# Fitting a minibinder to a chromosome segregation ATPase

How does a small protein grip a helical surface where exposed aromatic and aliphatic side chains lie among charged and polar ones? It has to cover the greasy parts without stranding a charge. That is the problem posed by this site on a chromosome segregation ATPase from Paenibacillus.

Target sequence, possibly one domain of the protein: MTYSQRLSGAASLSEIMHLEHQIKQVKEKQAAADESLKQYQQQWAEYASKLQKGELSLETAERQAVQVKLEAAHTLVNTLTAQLNELEMALEELGD

Starting minibinder, 88 residues: SSELLERLAAILEFLEFLRRLARNGLYFDNQPEVLEMLKQAYEKTVAEAKAKGEATPEFLRIAKEAEKVIKEVEKLLAKEAKRKAAAQ

Computed backbone of the complex, before any changes:
Amino acid sequence: MTYSQRLSGAASLSEIMHLEHQIKQVKEKQAAADESLKQYQQQWAEYASKLQKGELSLETAERQAVQVKLEAAHTLVNTLTAQLNELEMALEELGD
Amino acid sequence: SSELLERLAAILEFLEFLRRLARNGLYFDNQPEVLEMLKQAYEKTVAEAKAKGEATPEFLRIAKEAEKVIKEVEKLLAKEAKRKAAAQ
């Protein structure tokens, strides 16, 4: 059995670099998902504004598609936020 | 007639979507403003249907459901606003 201190040191450096790469990737995905979420929120609010004005939208399929995309984007942002928190906690434990 | 019923159904669809988002913990900044827009659309549609004599039993049943969903969404958004204020 190899000495655990040497294995831990080498694994710890490799783990730190891997976690930092993963965090960067998750942050990039989160930013893209957040931008999509903002766009879909705006589109959906515009449809609600049309309903407020008494307009029945002829874009029923498009309206429903925006709702699906909005919910999916919001769920993705929450999932990525949770993943980011887990990765940052793991990195903090190693970086100590 | 069917135009007002279709409009009411669309309003209920949007309200149910807000309810689903809130129940799943999915909040965004303009939800209270969108809810207010939908409430005004609801009130206008109901008033128009009554004025035209188009508030059929089916229309009124859907309107009652929309009113229930509005109240539920109001509760969920108020709870979230209180939670956010306490966290600051």
């Amino acid at each position: 059995m190899t000495y655990s201190q040497r294995l831990s040191g080498a694994a710890s450096l490799s783990e730190i670099m891997h976690l930092e790469h993963q965090i960067k990737q998750v942050k990039e995905k989160q930013a893209a998902a957040d931008e999509s979420l903002k766009q879909y929120q705006q589109q959906w609010a515009e449809y609600a504004s049309k309903l407020q004005k008494g307009e029945l939208s002829l874009e029923t399929a498009e309206r429903q598609a925006v709702q699906v995309k909005l919910e999916a984007a919001h769920t993705l942002v929450n999932t990525l936020t949770a993943q980011l928190n887990e990765l940052e906690m793991a990195l903090e434990e190693l970086g100590d | 007639s069917s135009e007002l019923l279709e409009r009411l159904a669309a309003i209920l669809e949007f309200l149910e979507f807000l309810r689903r988002l809130a129940r799943n913990g999915l909040y965004f900044d303009n939800q209270p403003e969108v809810l207010e827009m939908l409430k005004q659309a609801y009130e206008k549609t109901v008033a128009e249907a009554k004025a035209k004599g188009e508030a059929t039993p089916e229309f009124l049943r859907i309107a009652k459901e929309a009113e229930k969903v509005i109240k539920e969404v109001e509760k969920l958004l108020a709870k979230e606003a209180k939670r956010k204020a306490a966290a600051q």

Everything here is computational: structures and outcomes come from prediction, not from an assay. Each mutant is made from, and compared with, the best so far, called the working design. Mutations always refer to the binder.

## 1. F28K/K84R

Would F28K/K84R be a stronger or a weaker candidate?

Stronger, by prediction, and both mutations are kept. In the binder's loop, Lys28 gives up phenylalanine's contacts with target Trp44 and Leu70, keeps Gln41 and His74, and reaches Leu37. Binder Asn30 gains a hydrogen bond to target Gln41. Position 84, on helix 3, makes no lasting contact, but neither mutation is tested alone.

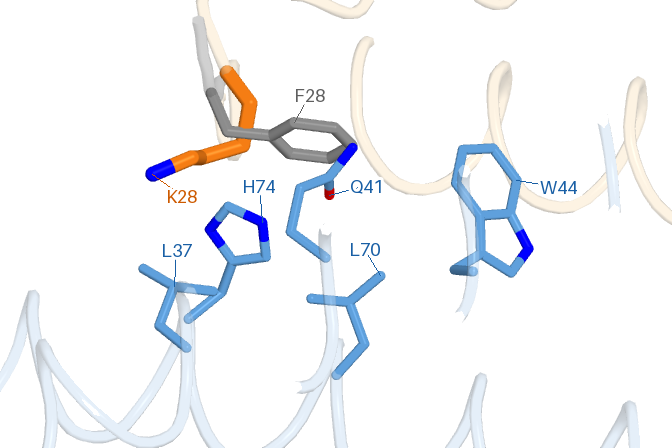
F28K, old side chain gray and new orange, with target Leu37, Gln41, Trp44, Leu70 and His74 in blue. Throughout, dashed lines are the polar contacts of just the one model drawn; the text counts only contacts that most of the models share.

## 2. F14M

Before F14M goes on the order sheet, does it hurt binding?

No, it is predicted to help, and it joins the working design. On helix 1, Met14 keeps phenylalanine's contacts with target Trp44, Tyr47, Ala48 and Arg63, losing Leu51. A flexible nonpolar chain may fit here more easily than a rigid ring.

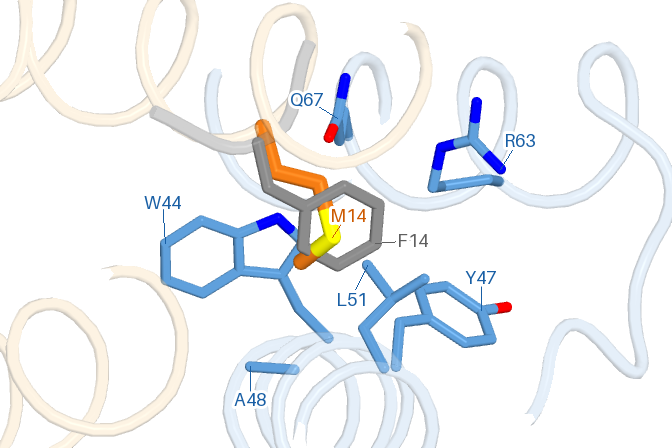
F14M among target Trp44, Tyr47, Ala48, Leu51 and Arg63.

## 3. R7P/N30I

If we introduce R7P/N30I, should the binder improve?

No, expect a decline, so the pair is dropped. Pro7 loses arginine's hydrogen bond to the backbone of target Gly54, and Ile30 loses the loop's bond to target Gln41. Either loss could matter, and proline may also disturb helix 1.

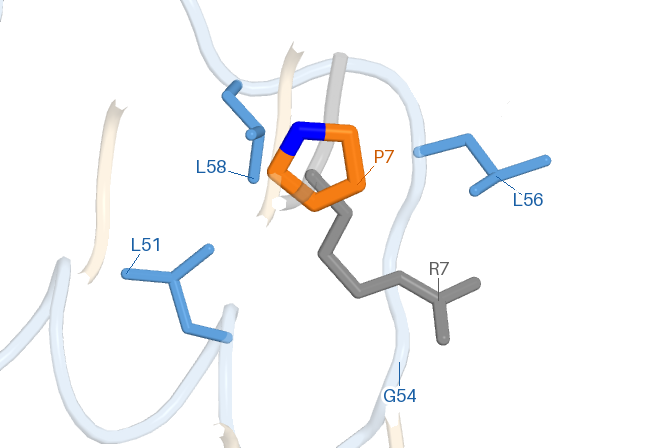
R7P near target Leu51, Gly54, Leu56 and Leu58.

## 4. E13W

Would E13W bind more strongly or more weakly?

Far more weakly, the prediction says, so Glu13 stays. Tryptophan lies against target Trp44, Arg63, Gln64 and Gln67 but cannot reproduce glutamate's salt bridge to Arg63. Binder Leu18 also leaves target Trp44. Extra surface seems a poor exchange for the charge pair.

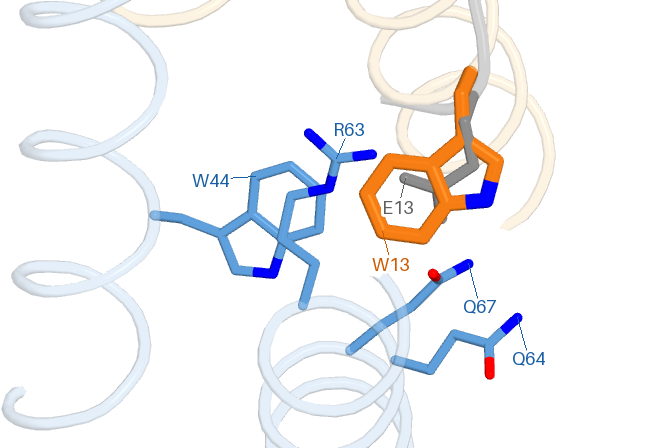
E13W beside target Trp44, Arg63, Gln64 and Gln67.

## 5. M37K

Does M37K hurt binding?

No, it is computed to be essentially neutral, and the working design keeps Met37. On helix 2, lysine covers the same target residues, Ala48, Ser49 and Gln52, adding a hydrogen bond to Ser49. Either long chain apparently serves.

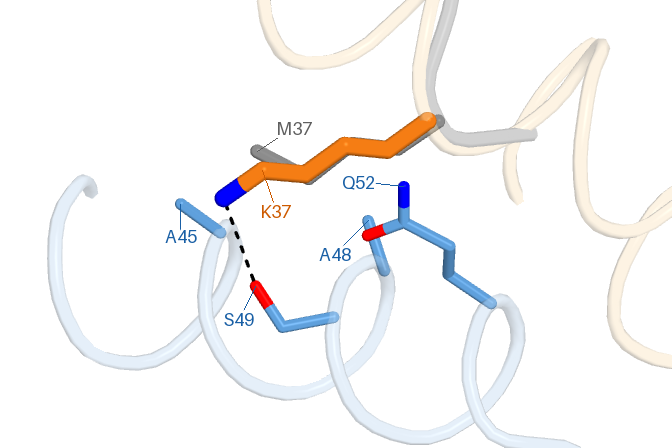
M37K beside target Ala48, Ser49 and Gln52.

## 6. K44L

Should we expect K44L to improve the binder?

No, expect a steep decline, and it is discarded. Binder Lys44, on helix 2, only grazes target Gln52, Lys53 and Gly54, yet the leucine mutant cannot be placed reliably on the target. Such light contacts do not explain the loss.

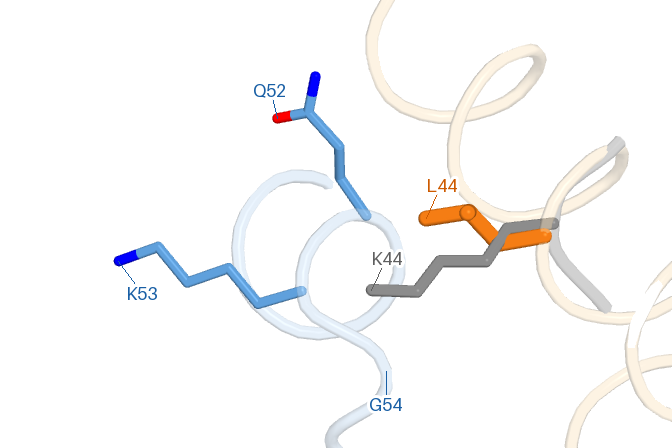
K44L, laid onto the earlier design's pose, near target Gln52, Lys53 and Gly54.

## 7. A10Y/R20K

Is A10Y/R20K a stronger or a weaker candidate?

Weaker, as modelled, and neither helix 1 mutation is kept. Tyr10 extends alanine's contact with target Leu51 to Leu58 and Arg63, while Lys20 preserves the salt bridge to target Glu71. The contacts reveal no clear cause.

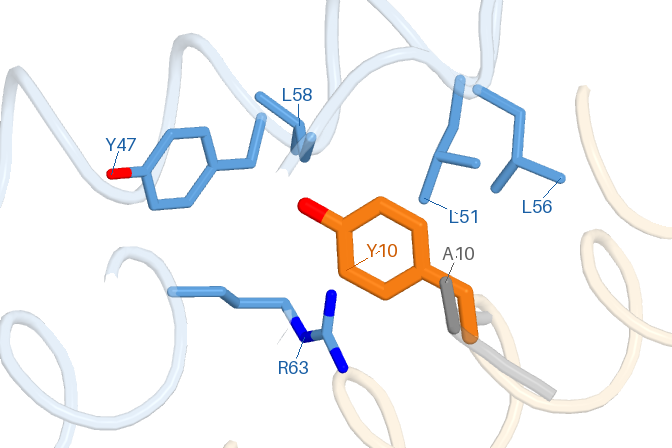
A10Y near target Leu51, Leu58 and Arg63.

## 8. R20E/V34K

Before we order R20E/V34K, does it harm binding?

Yes, predicted binding suffers, so it is set aside. Glu20 replaces a salt bridge to target Glu71 with a like charge nearby, probably a repulsive one. On helix 2, Lys34 keeps valine's contact with target Trp44 but loses Ala45. Both may contribute.

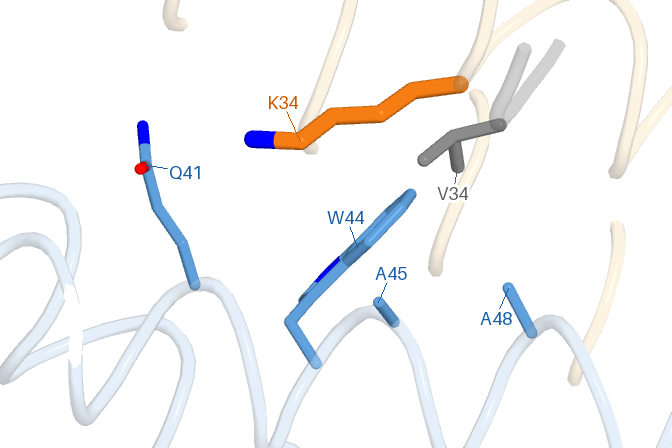
V34K near target Gln41, Trp44, Ala45 and Ala48.

## 9. L18W/A41H

Would introducing L18W/A41H bring an improvement?

No, a large decline is expected, and both are dropped. Trp18 meets target Trp44 as leucine does. His41 keeps alanine's contact with target Leu51, hydrogen-bonds to its backbone and reaches Gln52, but binder Arg7 loses its bond to target Gly54. The added bulk may shift the binder's seating.

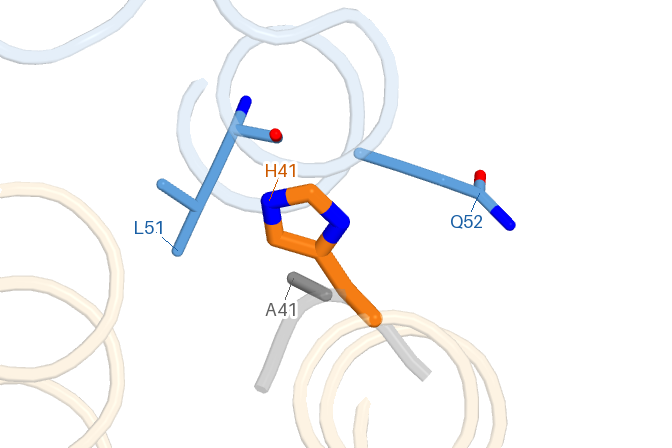
A41H beside target Leu51 and Gln52.

## 10. M14W

Would M14W make a stronger or a weaker binder?

Much weaker, by prediction, so Met14 stays. Tryptophan leaves target Ala48 and reaches Val66 and Gln67, while binder Phe17 and Arg20 lose their packing against target Glu71. The large ring seems to displace its neighbours along helix 1.

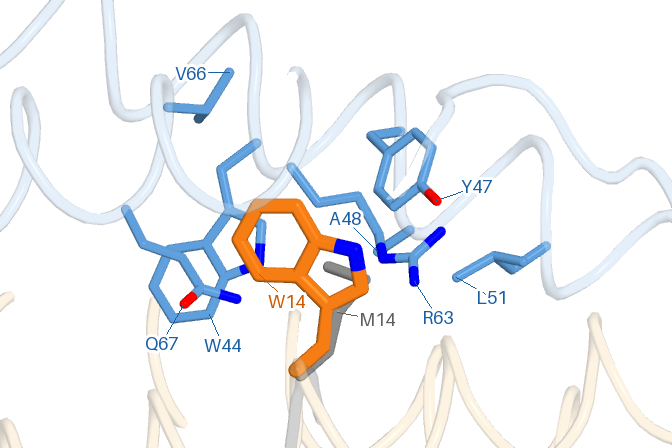
M14W among target Trp44, Tyr47, Ala48, Arg63, Val66 and Gln67.

## 11. N24K/K28Y

Does binding suffer with N24K/K28Y?

No, it is predicted to improve, and both mutations carry forward. Where Asn24 only brushes target Glu71, Lys24 forms a salt bridge. Tyr28 trades target Leu37 for Gln41 and keeps His74. The backbone of binder Tyr27 regains a hydrogen bond to that histidine, though binder Asn30 leaves target Gln41. The charge pair, the reseated loop or both could be responsible.

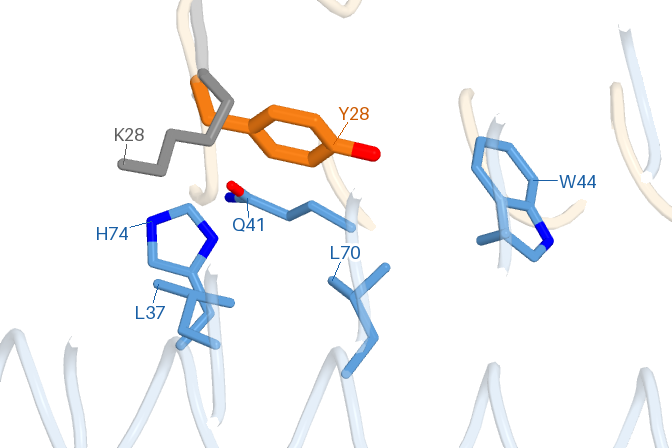
K28Y near target Leu37, Gln41 and His74.

## 12. M14E

If we introduce M14E, should the binder improve?

No, expect a sharp decline, and the working design stands. Glutamate hydrogen-bonds to target Trp44 and Gln67, but of methionine's packing only that against target Tyr47 survives. The new bonds probably cannot repay the cost of taking a charge out of water.

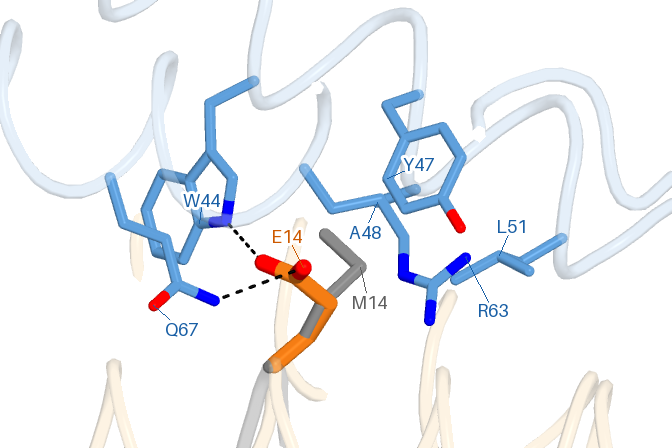
M14E among target Trp44, Tyr47, Ala48, Arg63 and Gln67.

## 13. M14A/K44W

Is M14A/K44W stronger or weaker?

It is predicted to be far weaker and is not kept. No dependable bound arrangement emerges. Ala14 removes most of the side chain that lies against target Trp44 and Tyr47, and binder position 44 loses a lysine that now hydrogen-bonds to the backbone of target Lys53. Either change might suffice.

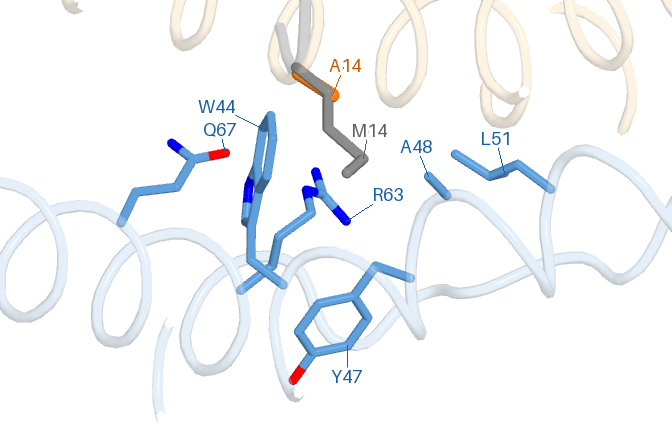
M14A, laid onto the earlier design's pose, among target Trp44, Tyr47, Ala48 and Arg63.

## 14. M14W/L26S

Before M14W/L26S is ordered, does it hurt binding?

Yes, modelled binding suffers badly, and both are dropped. Trp14 again trades target Ala48 for Val66 and Gln67, while Ser26 keeps leucine's contact with target His74. Since M14W alone does so poorly, serine need not be at fault.

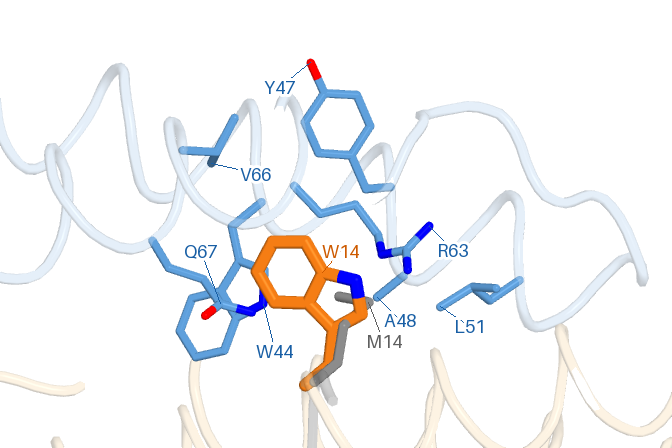
M14W with target Trp44, Ala48, Val66 and Gln67.

## 15. I11V/E13Y

Should I11V/E13Y improve matters?

No, expect a large decline, so neither stays. Val11 retains isoleucine's contact with target Leu51. Tyr13 still hydrogen-bonds to target Gln64 but forfeits the salt bridge to Arg63. The parallel with E13W points to that loss, though I11V may contribute.

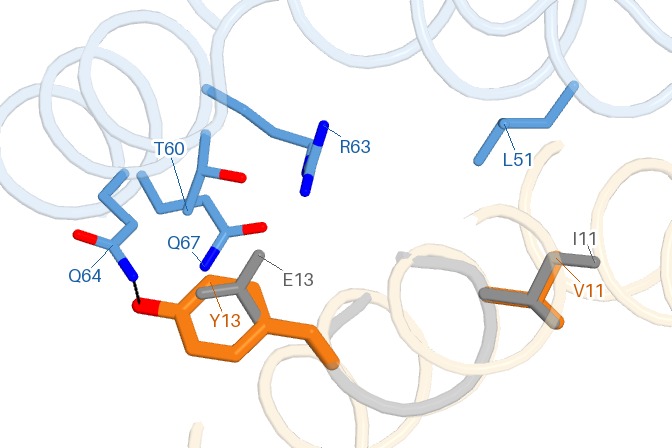
I11V and E13Y near target Leu51, Arg63, Gln64 and Gln67.

## 16. E6R/L26H

Would E6R/L26H be a stronger or a weaker candidate?

Weaker, as computed, and it is left behind. Position 6 hardly reaches the target either way. His26 stays against target His74 and adds a hydrogen bond to Asn78, but binder Tyr27 loses its backbone bond to target His74. That trade or the charge reversal at position 6 could be the cause.

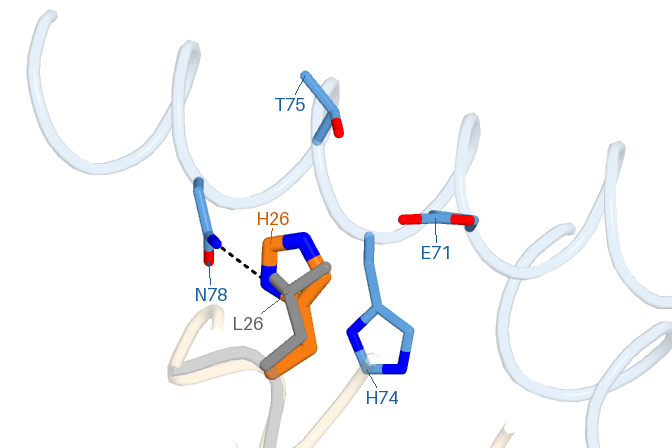
L26H near target Glu71, His74, Thr75 and Asn78.

## 17. F17Y/A41E

Does F17Y/A41E hurt binding?

Yes, severely in the prediction, so both are discarded. The mutant finds no trustworthy placement. Binder Phe17 ordinarily rests against target Trp44, Gln67, Leu70 and Glu71, and binder Ala41 against target Leu51. A hydroxyl and a carboxylate may be hard to accommodate there, but their effects are not separated.

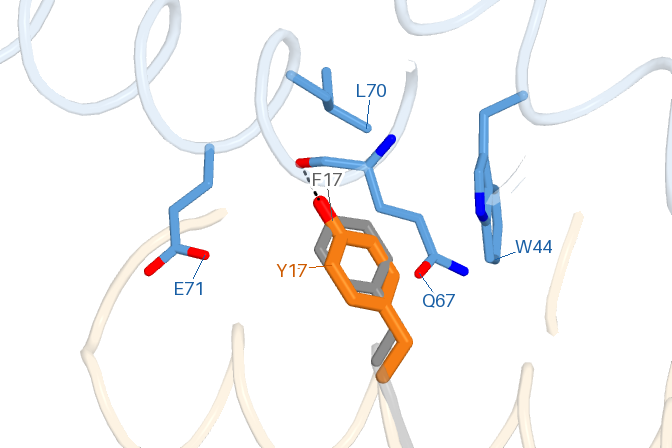
F17Y among target Trp44, Gln67, Leu70 and Glu71.

## 18. Y28W

If we introduce Y28W, should we expect a gain?

No, expect no meaningful change, so Tyr28 stays. Tryptophan keeps target Gln41 and exchanges His74 for Trp44 and Leu70, while binder Phe17 and Arg20 lose packing against target Glu71. Gains and losses may cancel.

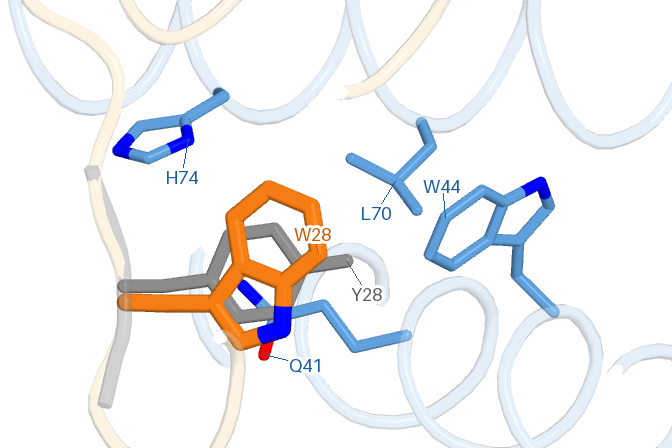
Y28W near target Gln41, Trp44, Leu70 and His74.

## What does this target want from a binder?

The best of the series carries F14M/N24K/F28Y/K84R. It is predicted to be far better than the start, with a confidently modelled interface.

Final sequence: SSELLERLAAILEMLEFLRRLARKGLYYDNQPEVLEMLKQAYEKTVAEAKAKGEATPEFLRIAKEAEKVIKEVEKLLAKEAKRRAAAQ

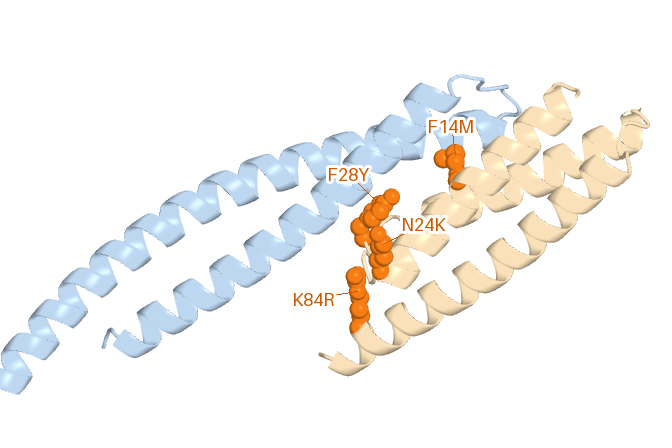
The final complex, target pale blue and binder pale orange, with side chains that differ from the start as orange spheres.

The predictions favor a nonpolar centre on binder helix 1, with Met14, Phe17 and Leu18 gathered around target Trp44. Methionine is the best residue tried at position 14. Complementary charges flank this centre: binder Glu13 pairs with target Arg63, and binder Arg20 and Lys24 with target Glu71.

At one end, the favored design sets Ala10, Ile11 and Ala41 against target Leu51, while binder Arg7 and Lys44 hydrogen-bond to the target backbone. At the other, the binder's loop holds target His74. There is some latitude: position 28 accepts tyrosine or tryptophan, and position 37 methionine or lysine.

The predictions argue against tryptophan or glutamate at binder position 14, an aromatic ring at 13 and leucine at 44. Paired mutations suggest, less firmly, avoiding proline at 7, an acid at 20 and bulk or charge at 41.